# Nanobody designs against Streptomyces RelE

The target was the mRNA-degrading endonuclease RelE from Streptomyces.

Target sequence: MSQVIWERAAKNALTRYTKDDPAGVDQVLDSVNLLPRDPRPSGALDCGGGKYRIHVGRYRVWYTIRQNKPVVIAIDLVGRVR

Starting nanobody, numbered sequentially along the chain: QVQLVESGGGLVQPGGSLRLSCAASGFTFSDHMMTWVRQAPGKGPEWIAVIAASGLILRTDSTKGRFTISRDNAKNTLYLQMTSLKPEDTALYYCAKNSSGSGGKIYRGPGTQVTVSS

Predicted structure:
Amino acid sequence: MSQVIWERAAKNALTRYTKDDPAGVDQVLDSVNLLPRDPRPSGALDCGGGKYRIHVGRYRVWYTIRQNKPVVIAIDLVGRVR
Amino acid sequence: QVQLVESGGGLVQPGGSLRLSCAASGFTFSDHMMTWVRQAPGKGPEWIAVIAASGLILRTDSTKGRFTISRDNAKNTLYLQMTSLKPEDTALYYCAKNSSGSGGKIYRGPGTQVTVSS
């Protein structure tokens, strides 16, 4: 029973960022792990069509809420802000 | 007190295999991302792989899938299975844990030496 699915692009981005910022990636992973229990946290930007973006430190995480019971969160992309 | 102690290193011939262990204490092991890092003489640290609390694994491309990270939460132990070892893999290997919070302290062990030579 998977509640978080990592799309290939997001996983590849995390791999690149882990090389020089493992602490930041750890925080991204911790925040994403909470999304099934709180899919729309107070800082989330609603992008329409079930798609959302959150900020974790200097990272942006785009995700899709695919289902609500059970909750399935797909992590579409991770990017680093300046 | 957070303690991380690595073991399982040694001298091995090219093509050989080793399994490294990292015994963890002083924190809730199952709640934390754990990392293997290596440092060869005269080079900076190179991360090898991480395993998240959720079980997600990220691995560096430089080892070309020859190294497998795993954890046993019941034993508070992190593992690195190394196969097809090459002289370029010669390094001090250590495990690491970040503290909670942004910009937190990184805890590491003293490391275990892996030497790959004929």

All structures and outcomes here were predicted by a model, and none was tested experimentally.

## Phe29Val + His32Tyr + Asn98Leu

Phe29Val + His32Tyr + Asn98Leu left predicted affinity about level with the starting design and was not kept. In CDR3, Asn98 had rested against target Ala23, while leucine also reached Pro22 and Asp26. CDR1 positions 29 and 32 made no consistent contact before or after. The wider footprint brought no net gain in this combination.

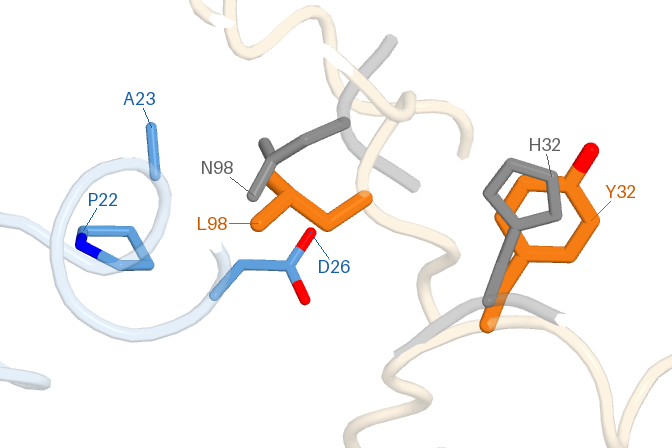
Asn98Leu and His32Tyr, with old side chains in gray, new ones in orange, and target Pro22, Ala23 and Asp26 in blue. Only one of the repeated predictions is pictured each time, with dashes for its possible hydrogen bonds; the text goes by what most predictions agree on, which may be fewer bonds.

## Ser54Arg + Leu58Gly

Ser54Arg + Leu58Gly was predicted to bind worse than the starting design, and the model could not place it reliably. In CDR2, Ser54 had grazed target Asn33, and Leu58 had lain against target Lys11 and Leu14. Glycine probably gave up useful hydrophobic packing, though the long, charged arginine may also have fitted poorly.

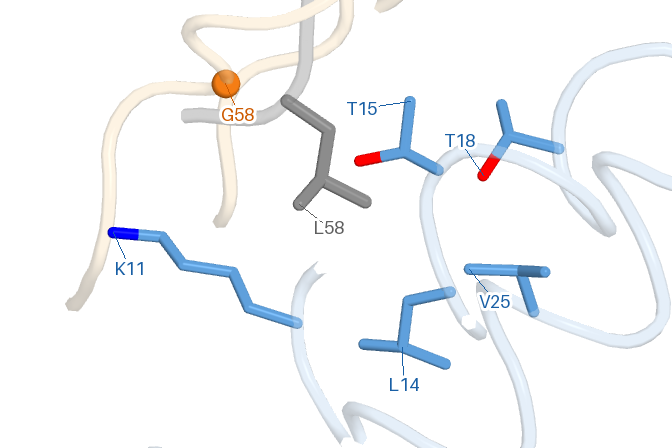
Leu58Gly laid onto the earlier pose, with target Lys11, Leu14 and Thr18.

## Leu58Tyr + Arg59Asn + Gly101His

Leu58Tyr + Arg59Asn + Gly101His underperformed the starting design in silico and had no dependable binding geometry. Binder Arg59 and Gly101 had only brushed target Thr15 and Gln27, respectively. Leu58 had been more closely engaged, so a tyrosine too bulky for the site at target Lys11 and Leu14 was one possible cause.

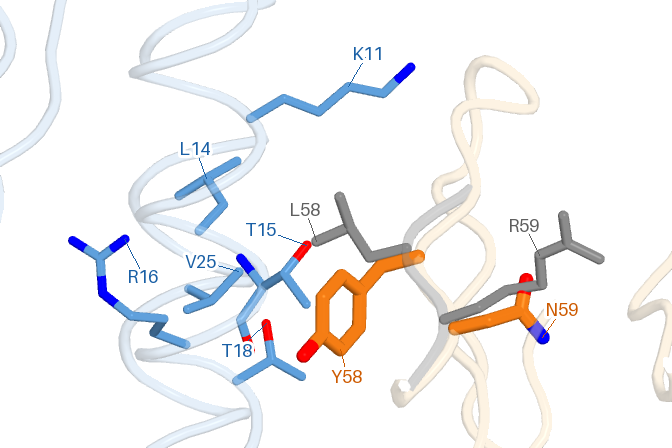
Leu58Tyr and Arg59Asn laid onto the earlier pose, with target Lys11, Leu14 and Thr15.

## Val50Ser + Ser54Gln + Asn98Tyr

With Val50Ser + Ser54Gln + Asn98Tyr, predicted affinity rose sharply, and this became the best design so far. Ser50 in CDR2 kept valine's marginal contact with target Thr18. The longer Gln54 lay against target Asn33 and hydrogen-bonded to it. Tyr98 added target Pro22 to the existing Ala23 contact, a plausible gain because aromatic rings pair well with proline. This design alone could not apportion the credit.

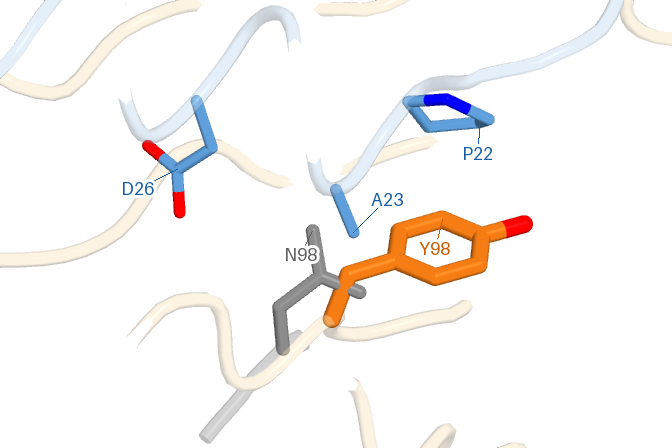
Asn98Tyr with target Pro22, Ala23 and Asp26.

## Met33Tyr

Met33Tyr made the nanobody far less likely to bind, by the model, than the best design so far. Met33 in CDR1 had rested on target Pro22 and Asp26, whereas the tyrosine variant could not be positioned with confidence. A broad, rigid ring probably did not fit where the flexible methionine had.

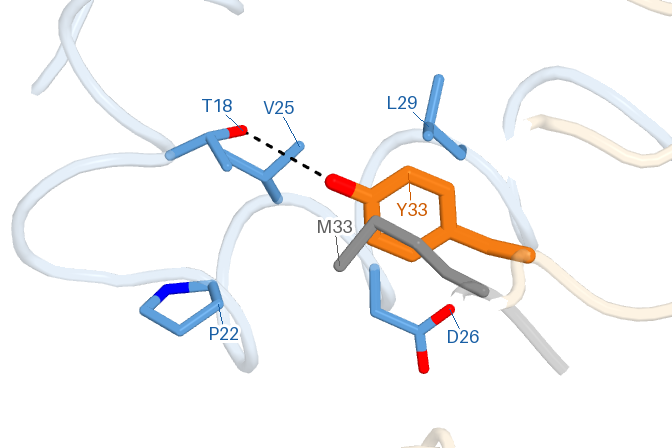
Met33Tyr with target Pro22, Asp26 and Leu29.

## Tyr98Asn

The reversion Tyr98Asn was expected to reduce affinity, so tyrosine stayed. Both residues touched target Pro22 and Ala23, and the contact partners therefore did not explain the loss. This single edit did show that Tyr98 contributed to the prediction, perhaps because its ring covered that nonpolar patch better than a small polar amide.

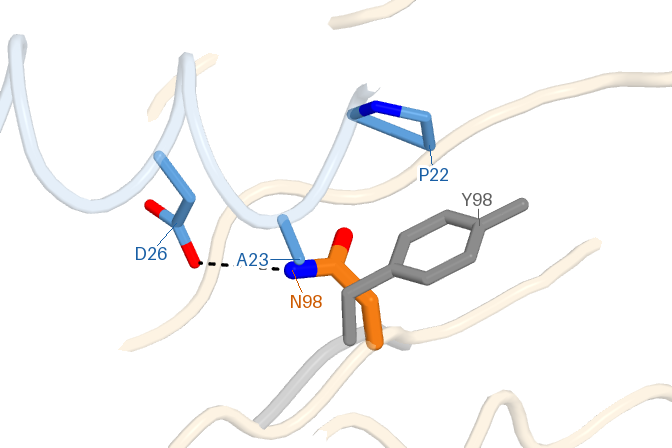
Tyr98Asn with target Pro22, Ala23 and Asp26.

## Ser50Gln + Ser100Asn

Predicted affinity fell steeply with Ser50Gln + Ser100Asn, and no trustworthy complex emerged. Binder Ser50 had skimmed target Thr18, and Ser100 in CDR3 had skimmed target Gln27. Both edits put larger amides at these sites, so crowding was possible at either. Light contact did not necessarily mean spare room.

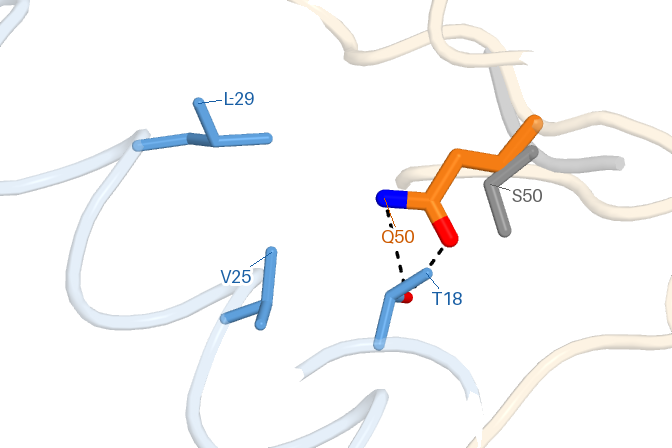
Ser50Gln with target Thr18, Val25 and Leu29.

## Ser50Gly + Leu56Asp + Ile57Met

Ser50Gly + Leu56Asp + Ile57Met was predicted to bind far worse than the best design so far, and its placement was uncertain. Leu56 in CDR2 had sat against target Trp6 and Lys11, while Ser50 and Ile57 had only grazed target Thr18 and Lys11, respectively. Aspartate could in principle pair with lysine, but burying its charge beside tryptophan was probably costly. The other edits may have added to the loss.

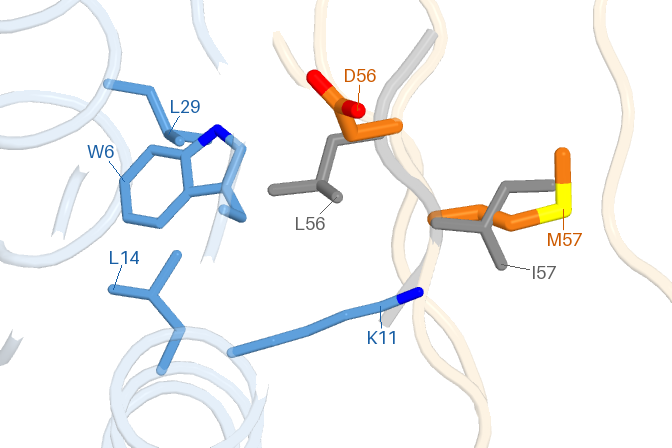
Leu56Asp and Ile57Met laid onto the earlier pose, with target Trp6, Lys11 and Leu14.

## Met33Glu + Ser50Asn + Leu56Tyr

Met33Glu + Ser50Asn + Leu56Tyr underperformed badly in silico, leaving no reliable interface to inspect. Glutamate put a negative charge where binder Met33 had met target Asp26, which suggested repulsion. Asn50 added bulk near target Thr18, and Tyr56 replaced the leucine against target Trp6 and Lys11 with a larger ring. Any of these could have been responsible.

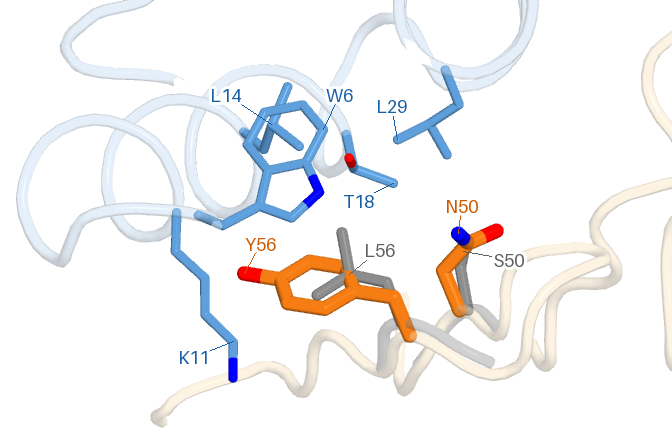
Leu56Tyr and Ser50Asn laid onto the earlier pose, with target Trp6, Lys11 and Thr18.

## Ala52Lys + Leu58Gln

Ala52Lys + Leu58Gln was expected to reduce affinity greatly, and the model found no convincing arrangement for it. Ala52 in CDR2 had just reached target Leu29, and binder Leu58 had leaned on target Leu14. Each edit offered a charged or polar group to a hydrophobic neighbor, which probably could not compensate for the water that group would lose on binding.

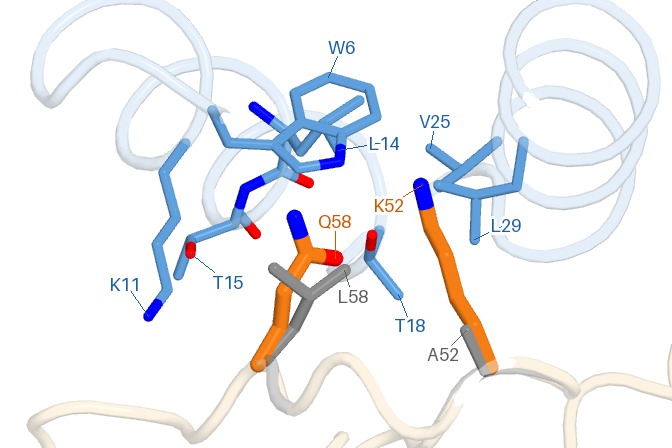
Leu58Gln and Ala52Lys laid onto the earlier pose, with target Lys11, Leu14 and Leu29.

## Met33Tyr + Gln54Thr + Ser100Thr

By the model, Met33Tyr + Gln54Thr + Ser100Thr was far less likely to bind, and its orientation was unresolved. It replaced the methionine against target Pro22 and Asp26, shortened the glutamine bonded to target Asn33, and added a methyl group near target Gln27. Met33Tyr alone had already caused a large loss, so little could be learned about the threonines.

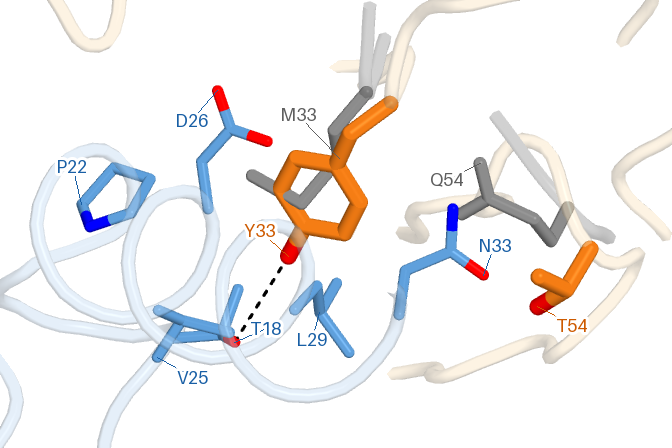
Met33Tyr and Gln54Thr with target Pro22, Asp26 and Asn33.

## Gln54Ser + Ser102Gly

Gln54Ser + Ser102Gly outperformed the best design so far in silico, and both edits were carried forward. Restoring Ser54 gave up the hydrogen bond to target Asn33 and left only a glancing contact, so that bond appeared dispensable. Position 102 in CDR3 had no persistent target contact as either residue. The contacts did not explain the gain, although glycine may have eased the loop's conformation.

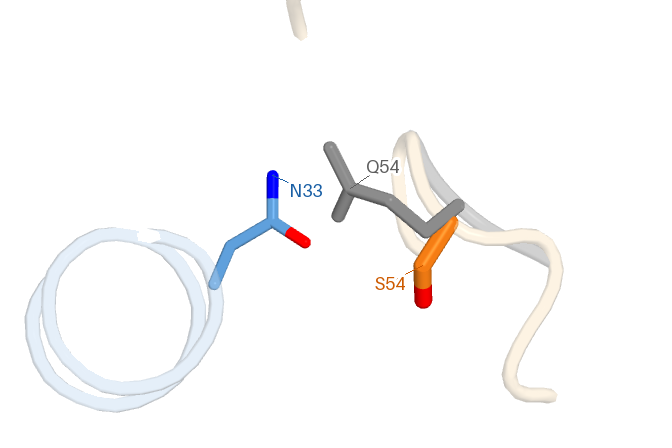
Gln54Ser with target Asn33.

## Phe29Val + Tyr98Leu

Phe29Val + Tyr98Leu was predicted to bind worse than the best design so far. Binder position 29 again made no lasting contact, while Leu98 kept target Pro22 and Ala23 and added Asp26. The ring's shape may have mattered more than reaching another neighbor, though an effect of Phe29Val on CDR1 could not be excluded.

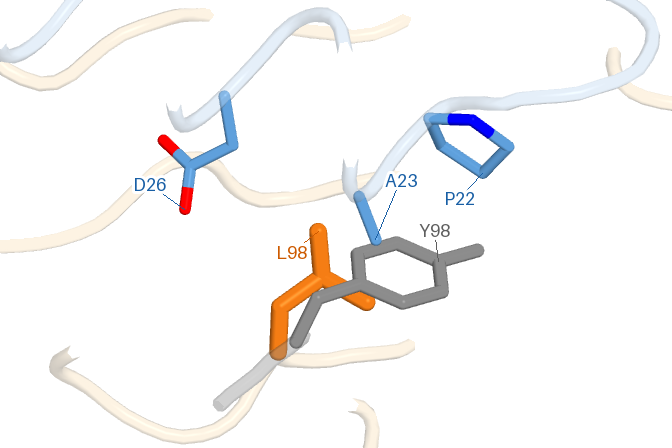
Tyr98Leu with target Pro22, Ala23 and Asp26.

## Met33Asn

Met33Asn was expected to enhance affinity and gave the best design so far. Methionine had lain against target Pro22 and Asp26. The binder's new Asn33 instead hydrogen-bonded to target Asp26 and Asp30 and rested on Leu29, while binder Tyr98 gained contact with Asp26. The aspartates sat about one helical turn apart, and a compact amide donating hydrogen bonds probably suited them better than methionine's nonpolar chain.

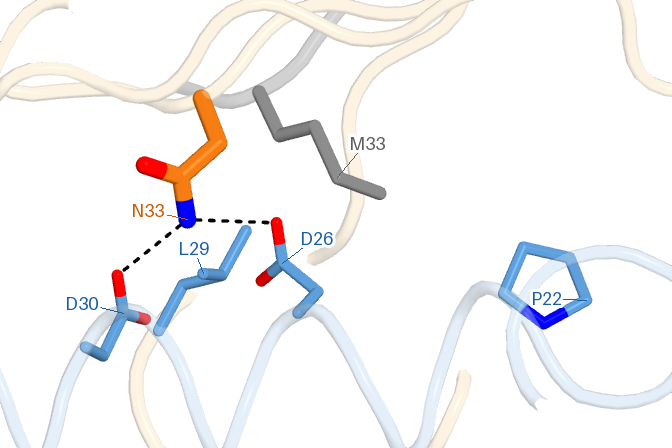
Met33Asn with target Pro22, Asp26, Leu29 and Asp30.

## Asn33Tyr

With Asn33Tyr in the binder, predicted affinity fell sharply, and asparagine was retained. The edit removed the amide bonded to target Asp26 and Asp30, and the model no longer settled on a complex. Tyrosine had now fared much worse than both methionine and asparagine, which pointed to a problem of size or shape beyond the lost bonds.

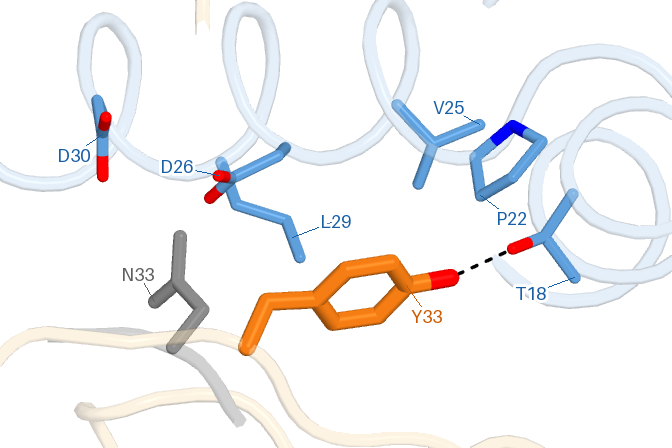
Binder Asn33Tyr with target Asp26, Leu29 and Asp30.

## Tyr98Met

Tyr98Met underperformed the best design so far in silico. Methionine kept target Pro22 and Asp26 but lost Ala23, and elsewhere binder Leu58 lost its contact with target Lys11. A flexible chain seemed to cover the patch less fully than the ring, and it may have altered how the whole nanobody sat.

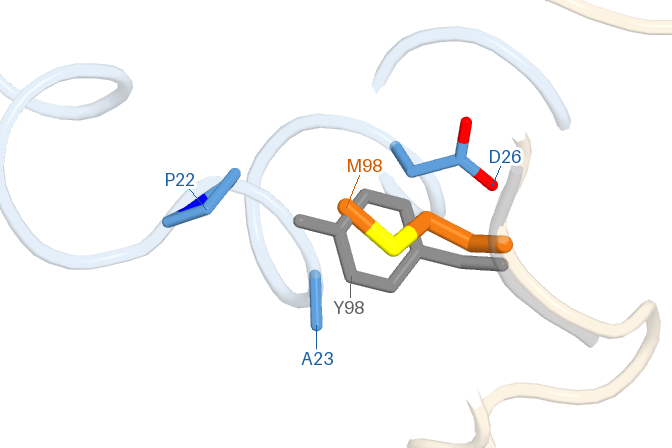
Tyr98Met with target Pro22, Ala23 and Asp26.

## Asn33Met + Leu58Asn + Gly102Thr

Asn33Met + Leu58Asn + Gly102Thr was predicted to bind far worse and could not be placed reliably. It removed the amide serving target Asp26 and Asp30, put a polar residue in place of the leucine against target Lys11 and Leu14, and enlarged a glycine that now brushed target Gln27. Earlier designs had formed a defined interface with Met33, so the other edits probably contributed.

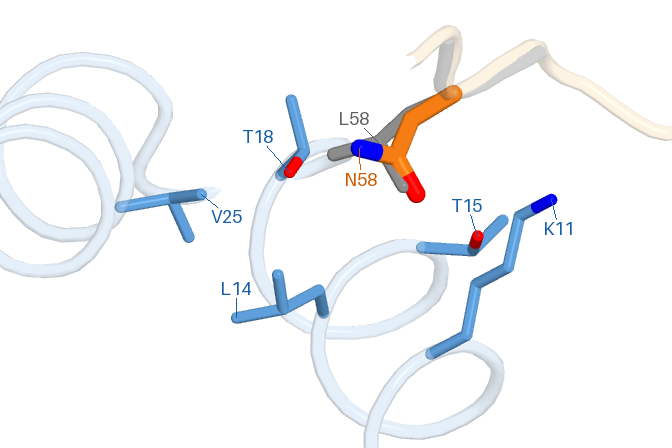
Leu58Asn laid onto the earlier pose, with target Lys11, Leu14 and Thr18.

## Arg59Asn + Tyr98Phe

Arg59Asn + Tyr98Phe left predicted affinity essentially unchanged and was not adopted. Binder position 59 stayed at the fringe of target Thr15, and Phe98 kept tyrosine's contacts with target Pro22, Ala23 and Asp26. This suggested that the ring mattered more than its hydroxyl. It also made Arg59Asn a less likely cause of the earlier loss alongside Leu58Tyr and Gly101His.

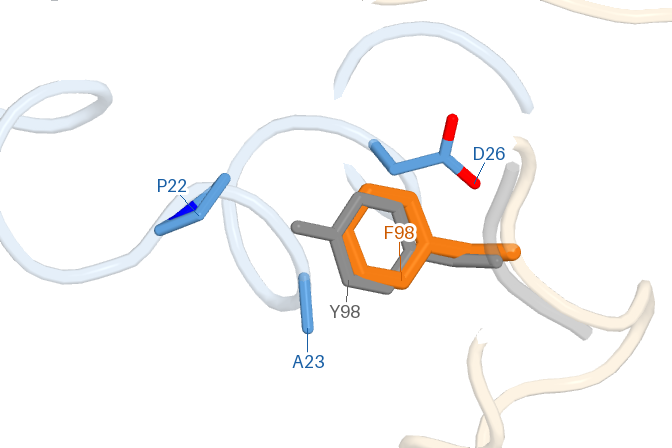
Tyr98Phe with target Pro22, Ala23 and Asp26.

## Met33Asn + Val50Ser + Asn98Tyr + Ser102Gly

The best design overall carried Met33Asn + Val50Ser + Asn98Tyr + Ser102Gly, with position 54 back at serine. It was predicted to bind far better than the starting nanobody, with moderate confidence in the modelled interface.

Final sequence: QVQLVESGGGLVQPGGSLRLSCAASGFTFSDHNMTWVRQAPGKGPEWIASIAASGLILRTDSTKGRFTISRDNAKNTLYLQMTSLKPEDTALYYCAKYSSGGGGKIYRGPGTQVTVSS

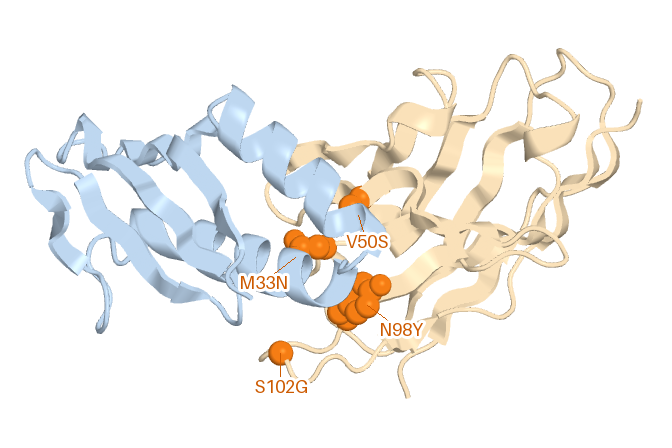
The whole final complex, with the target in pale blue, the binder in pale orange, and side chains that differ from the start as orange spheres.

## What the predictions favored

The clearest preferences on this mostly helical site came from single edits. At binder position 33, the predictions favored asparagine, a compact hydrogen-bond donor facing target Asp26 and Asp30. At position 98, they favored an aromatic ring over target Pro22, Ala23 and Asp26. Tyrosine beat asparagine and methionine directly, while combined edits suggested that phenylalanine could substitute and leucine was poorer.

Unchanged binder residues carried the rest of the interface. Leu56 met target Trp6 and Lys11, and Leu58 met target Lys11 and Leu14. Every design that replaced either leucine did worse, though always with other edits present. In the framework, Trp47 lay against target Thr15, Thr18 and Lys19, and Asp61 formed a salt bridge with Lys19; neither was varied. Ser50 and Gly102 were never tested alone.

The predictions argued most firmly against tyrosine at binder position 33 and, more tentatively, against an acid there, amides at 50, lysine at 52, and polar or bulkier replacements at 56 and 58. They favored keeping both CDR2 leucines, a ring at 98 and a small amide at 33.